The target, a peptidase from Pseudomonadota: MSEAVKVKQGNIIKIELKRENNMLVYEYDIRDEDNRDWDVECQADTGEIIELEREVFGIYDKAFHSYMKINLEQAKTIALQKYPGEIIEIEYEIEEDGRAVYEFDIDTEDDKEMKIEIDAASGNIHEETEELWQIGYE

The starting design, a minibinder of 81 residues: MIKKGKLLGIDIEEKDGRLYAYLTMDYEGKIRDFVLILDEKENPETQESFRDAFKQLYEQNNEEVEIRYPKRNPAEIEEKD

The site consisted mostly of β-strands. The binder's fourth strand paired with the target's backbone at Gln134 and Gly136, while its first helix lay across target residues Ile12, Ile13, Ile15, Tyr26, Tyr28, Ile135 and Tyr137. Several binder side chains gathered around the target's Trp133. To one side, binder Arg68 and the following loop met an acidic region of the target comprising Glu89, Asp105, Asp110, Asp111 and Glu113.

All structures and outcomes here were computed: each verdict came from scoring a predicted interface, with nothing measured at the bench. Each candidate carried mutations in the binder and was compared with the baseline, the best design up to that point.

The first candidate changed Ile37 to Trp and Gln56 to Trp, and scored below the baseline. In the third strand, Trp37 kept the backbone hydrogen bond to target Trp133. On the helix, Trp56 spread over the target from Ile12 to Ile15 and reached Ile135 and Tyr137, but the hydrogen bonds from binder Gln56 and Gln60 to the target's Ile12 backbone disappeared. The extra packing may not have repaid those polar losses.

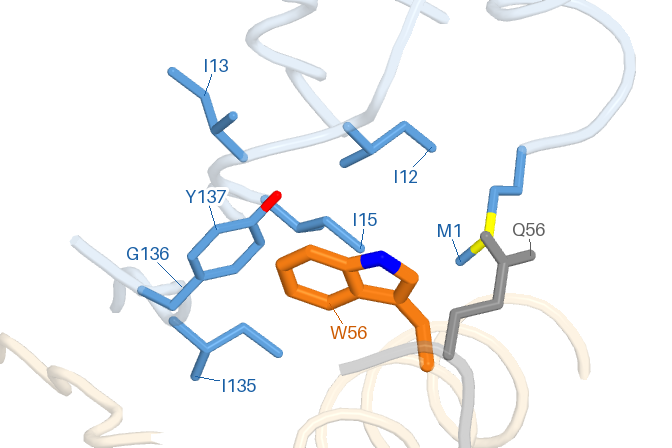
Gln56 to Trp near target Ile12, Ile15 and Tyr137, with the old binder laid onto the new pose; the old side chain is gray, the new one orange and the target's residues blue. Dashes in these pictures mark polar contacts in a single prediction; the text goes by what most predictions agree on, which may be fewer bonds.

Mutating Pro70 to Trp and Lys71 to Tyr, in the loop after the fourth strand, put the score far below the baseline. Trp70 touched target Asp111 and Glu113 as well as the proline's partner, Lys112. However, Tyr71 lost the lysine's contact with Asp111, and binder Arg72 lost its backbone pairing with that residue. The two large rings may have unseated the loop.

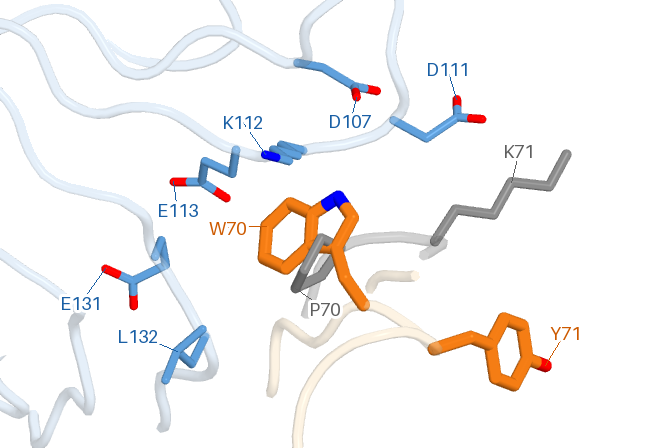
Pro70 to Trp and Lys71 to Tyr beside target Asp111, Lys112 and Glu113.

With Phe50 to Leu and Glu66 to Ser, the candidate scored above the baseline. On the helix, Phe50 had rested against target Ile15 and Tyr26, whereas leucine settled against Tyr26 and Tyr28. Ser66 preserved the strand pairing with target Gly136 and added a hydrogen bond to Glu138. A closer fit to the tyrosines or the removal of a negative charge near Glu138 could each have helped. Both mutations were carried forward.

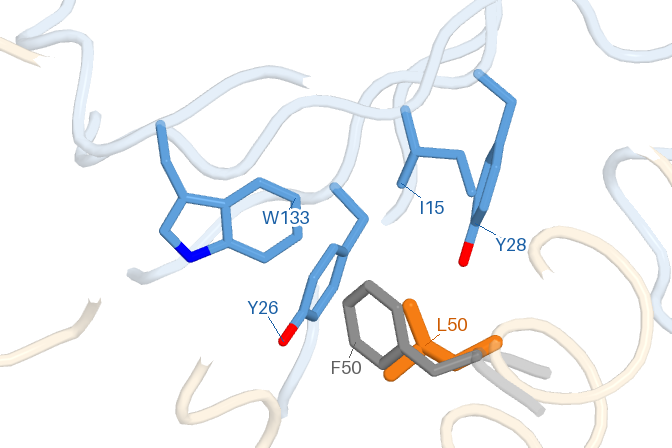
Phe50 to Leu among target Ile15, Tyr26, Tyr28 and Trp133.

Two helix mutations, Glu48 to Arg and Leu57 to Asn, scored far below this new baseline. Arg48 gave up the glutamate's hydrogen bond to the backbone of target Met1. Asn57 hydrogen-bonded to target Tyr137 but no longer reached Ile13 or Ile135, and neighbouring helix residues lost contacts with target Ile12. A polar amide probably suited this greasy surface poorly, though the arginine may have contributed.

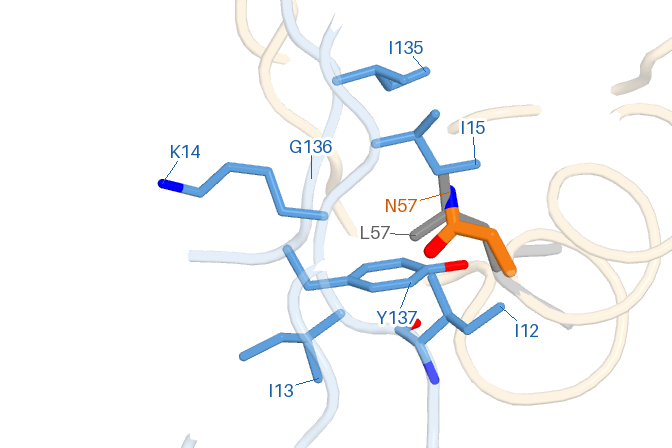
Leu57 to Asn facing target Ile13, Ile135 and Tyr137.

Leu57 to Phe, combined with Pro70 to Tyr, also landed far below the baseline. Phe57 retained the leucine's partners and added target Ile12, Ile15 and Gly136. Tyr70 likewise kept the proline's contacts and gained a hydrogen bond to target Asp107. Binder Asn43 and Ala53 lost some packing, but the contacts did not readily explain so large a drop.

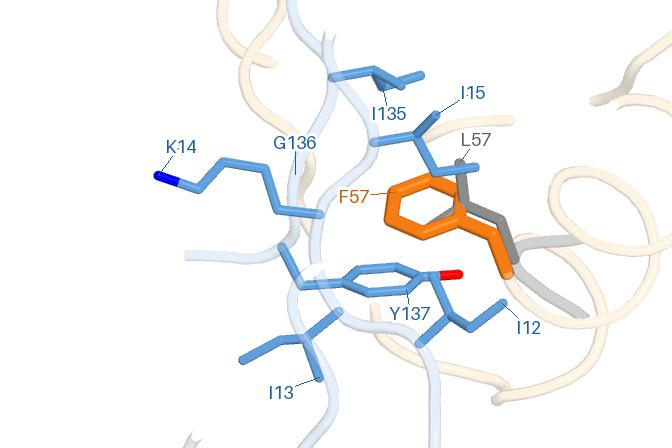
Leu57 to Phe with target Ile12, Ile13, Ile15, Ile135 and Tyr137.

The candidate carrying Tyr69 to Phe and Glu76 to Tyr scored below the baseline. Tyr69, in the fourth strand, had leaned on target Trp133, whereas phenylalanine only grazed Leu132. Loop residue Glu76 had contacted target Leu17, Leu132 and Trp133, and its replacement found no stable partner. Binder Pro74 and Ile77 also lost contacts, suggesting that the binder's tail had lifted away.

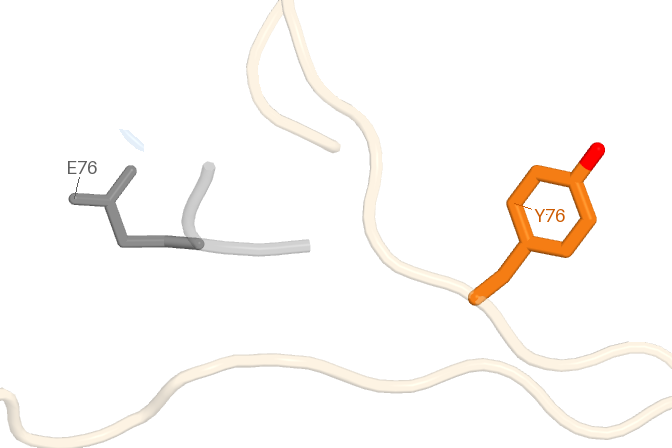
Glu76 to Tyr, with the old binder laid onto the new pose and no target residue near enough to draw.

Changing Glu63 to Leu and Pro70 to Val, in the loops flanking the fourth strand, sent the score far below the baseline. Position 63 stayed against target Tyr137. Val70 exchanged the proline's packing against target Lys112 and Glu113 for a backbone hydrogen bond with Leu132, and binder Lys71 left target Asp111. The loop may have shifted once the proline ring no longer restrained it.

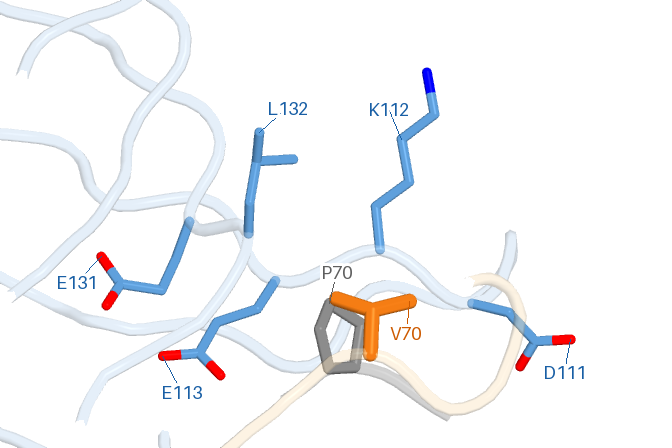
Pro70 to Val near target Lys112, Glu113 and Leu132.

Val65 to Gln and Arg68 to Ser, both in the fourth strand, scored far below the baseline. Val65 had covered target Ile135, Gly136 and Tyr137, while Arg68 had formed salt bridges with target Glu89, Asp105 and Glu113. The mutant could not be placed reliably on the target, so its contacts were unknown. Removing a hydrophobic contact and a charged anchor together plausibly left too little to define the pose.

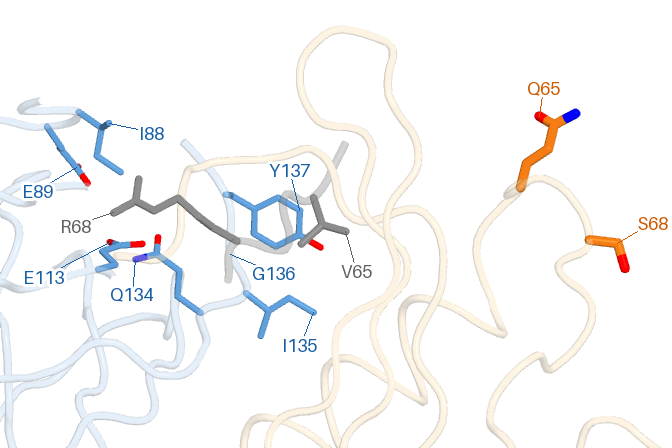
Arg68 to Ser and Val65 to Gln, laid onto the earlier design's pose, with target Glu89, Glu113, Ile135 and Tyr137.

Pairing Leu50 to Glu with Val65 to Pro gave a score far below the baseline. Again the prediction offered no trustworthy arrangement of the chains. Glutamate would have put a charge where leucine met target Tyr26 and Tyr28, and proline could have distorted the strand where valine met target Ile135 and Tyr137. Either might have been responsible.

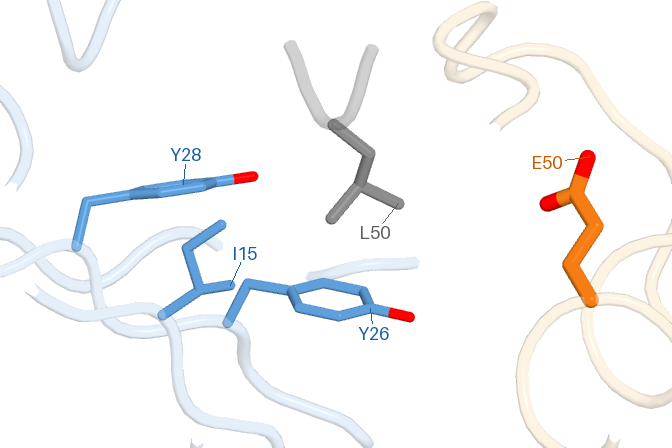
Leu50 to Glu, laid onto the earlier design's pose, beside target Ile15, Tyr26 and Tyr28.

Next came Ile67 to Tyr and Arg72 to His, which scored below the baseline. Tyr67 kept the strand's contact with target Ile135. His72 retained the loop's backbone pairing with target Asp111, added another hydrogen bond there and eased the like-charge encounter with Lys112. These local changes looked harmless, so the cost may have lain elsewhere, in packing lost by binder Glu63, Pro70 and Glu76.

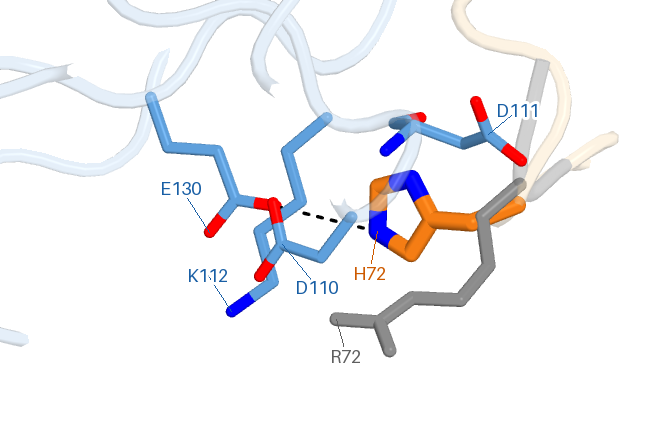
Arg72 to His alongside target Asp110, Asp111 and Lys112.

Returning Leu50 to Phe while changing Arg72 to Ser left the candidate below the baseline. Phe50 touched target Tyr26 but missed Tyr28, and binder Asn43 and Thr46 lost packing against the target loop around Ala44. Ser72, like histidine, kept the pairing with target Asp111 and added a hydrogen bond. The result was consistent with a preference for leucine at position 50, without isolating it.

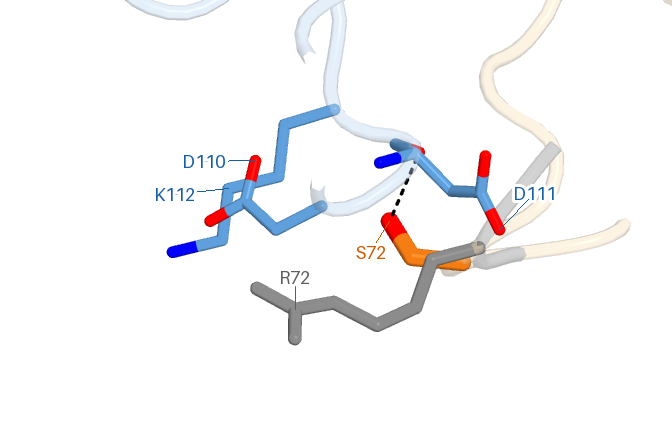
Arg72 to Ser next to target Asp110, Asp111 and Lys112.

On the helix, Glu45 to Thr together with Leu57 to Phe scored below the baseline. Binder position 45 only skimmed the target before and after. Phe57 again spread beyond the leucine's footprint to target Ile12, Ile15 and Gly136, but binder Leu50 lost target Tyr28 and binder Asn43 lost packing. Asn43 suffered in both Phe57 candidates, hinting that the larger ring displaced the helix and the loop before it.

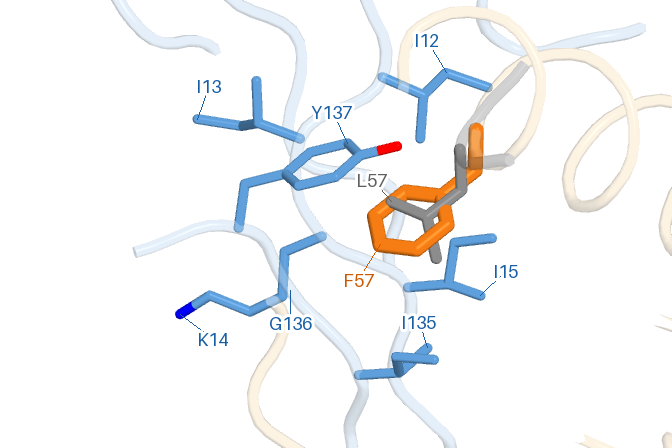
Leu57 to Phe amid target Ile12, Ile15, Gly136 and Tyr137.

With Asp39 to Val and Pro70 to Lys, the score fell below the baseline. Val39, in the third strand, packed against target Tyr26, which the aspartate had merely brushed. Lys70 formed salt bridges with target Asp107 and Asp111 but left Glu113, while binder Lys71, Arg72 and Pro74 each lost a contact. Complementary charge apparently did not make up for disturbing the loop.

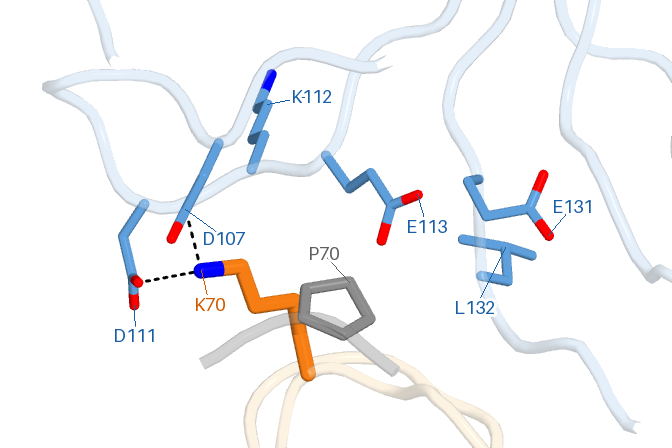
Pro70 to Lys with target Asp107, Asp111 and Lys112.

The candidate with Lys3 to Tyr and Leu57 to Ile scored above the baseline. Position 3, in the first strand, had no persistent target contact in either form. Ile57 held on to target Ile13 and Tyr137 and traded Ile135 for Ile15, while binder Leu23 picked up the contact with Ile135. Reshaping a hydrophobic side chain without enlarging it may have improved the fit, although an indirect effect of Tyr3 could not be excluded. Both mutations joined the baseline.

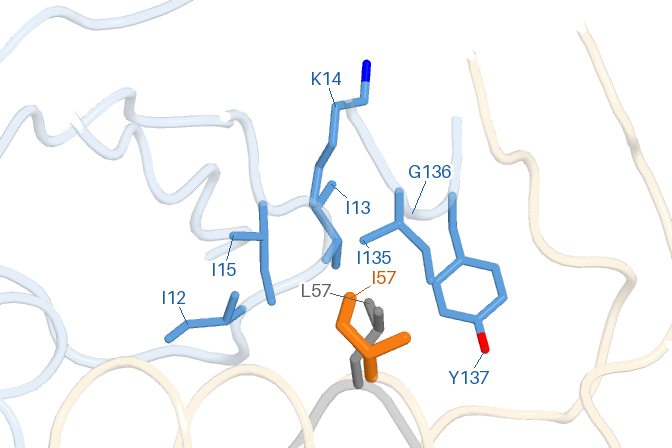
Leu57 to Ile among target Ile13, Ile15, Ile135 and Tyr137.

Ile37 to Phe and Pro70 to Ala scored below the updated baseline. Phe37 packed against target Leu17 and Leu24, where isoleucine had made only glancing contacts. Ala70 kept target Lys112 and Glu113 but lost Leu132, and binder Leu23, Pro74 and Glu76 also shed packing. A looser loop, or the new ring competing with Glu76 for target Leu17, could have accounted for this.

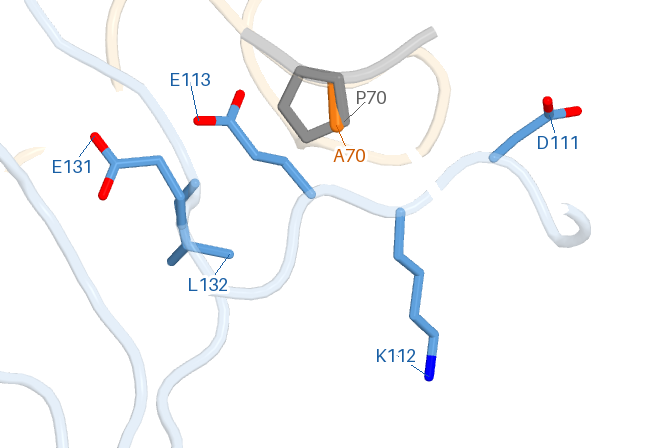
Pro70 to Ala beside target Lys112, Glu113 and Leu132.

Mutating Arg68 to Asn and Pro74 to Leu dropped the score far below the baseline. Asn68 maintained the strand pairing with target Gln134, but a hydrogen bond to Glu113 was all that replaced the arginine's salt bridges. In the loop, Leu74 lost the proline's contact with target Leu132. A short, neutral amide probably could not satisfy the acidic cluster, and the loop change may have added to the cost.

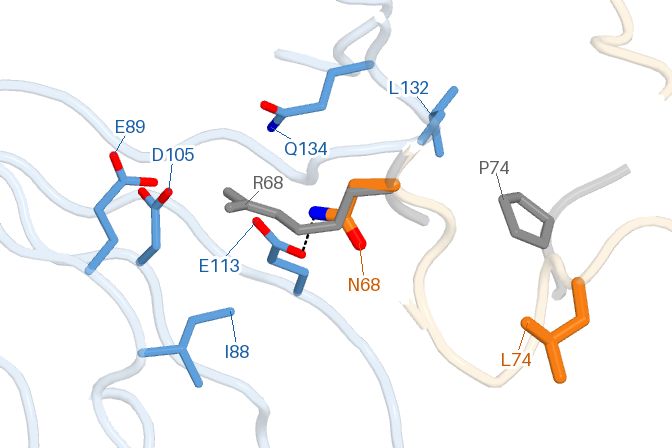
Arg68 to Asn and Pro74 to Leu with target Glu89, Asp105, Glu113, Leu132 and Gln134.

Ala53 to Lys, combined with Arg68 to Gly, scored far below the baseline. Gly68 retained only the backbone pairing with target Gln134, losing the salt bridges and the packing against Ile88. On the helix, Lys53 lacked the alanine's contact with target Ile15, and binder Thr46 came away from target Tyr26 and Ala44. Both changes could have hurt, but this again suggested that position 68 needed more than backbone pairing.

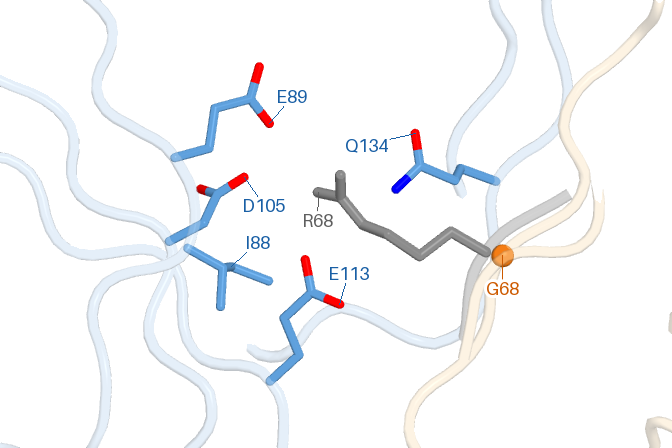
Arg68 to Gly opposite target Ile88, Glu89, Asp105, Glu113 and Gln134.

The best design overall carried Lys3 to Tyr, Phe50 to Leu, Leu57 to Ile and Glu66 to Ser. It scored above the starting design, and its interface was predicted with confidence.

Its sequence: MIYKGKLLGIDIEEKDGRLYAYLTMDYEGKIRDFVLILDEKENPETQESLRDAFKQIYEQNNEEVSIRYPKRNPAEIEEKD

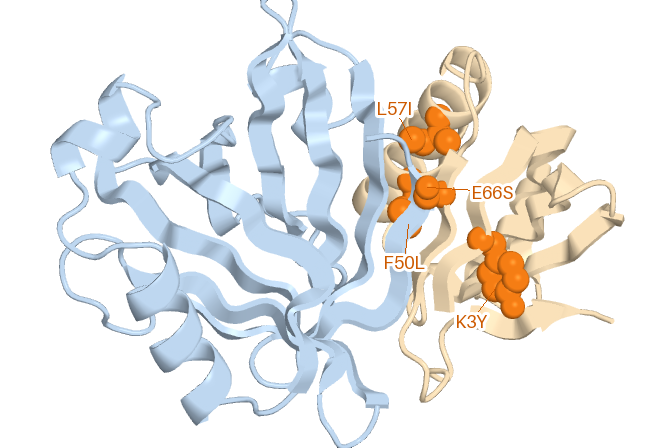
The whole final complex, with the target in pale blue, the binder in pale orange and the side chains that differ from the start as orange spheres.

Because mutations came in pairs, the preferences of single positions remained inferences. The predictions favored a binder strand paired with target Gln134 and Gly136, bearing aliphatic Val65 and Ile67 over target Ile135 and a small polar residue at position 66. They favored the long, positive Arg68 against target Glu89, Asp105 and Glu113, since every candidate lacking it scored far below its baseline. In the loop and tail they favored Pro70, with Arg72 paired to target Asp111, and Pro74 and Glu76 against target Leu132.

On the helix, the predictions favored medium-sized aliphatic residues, with Leu50 against target Tyr26 and Tyr28 and Ile57 against target Ile13, Ile15 and Tyr137. Beside them, the best design kept a small Ala53, Phe54 on target Trp133, and Gln56 and Gln60 hydrogen-bonded to the target's Ile12 backbone. The predictions disfavored candidates that put charged or polar groups at the hydrophobic positions, added aromatic bulk at binder positions 56 or 57, or replaced Pro70, even when the new side chain made more contacts of its own.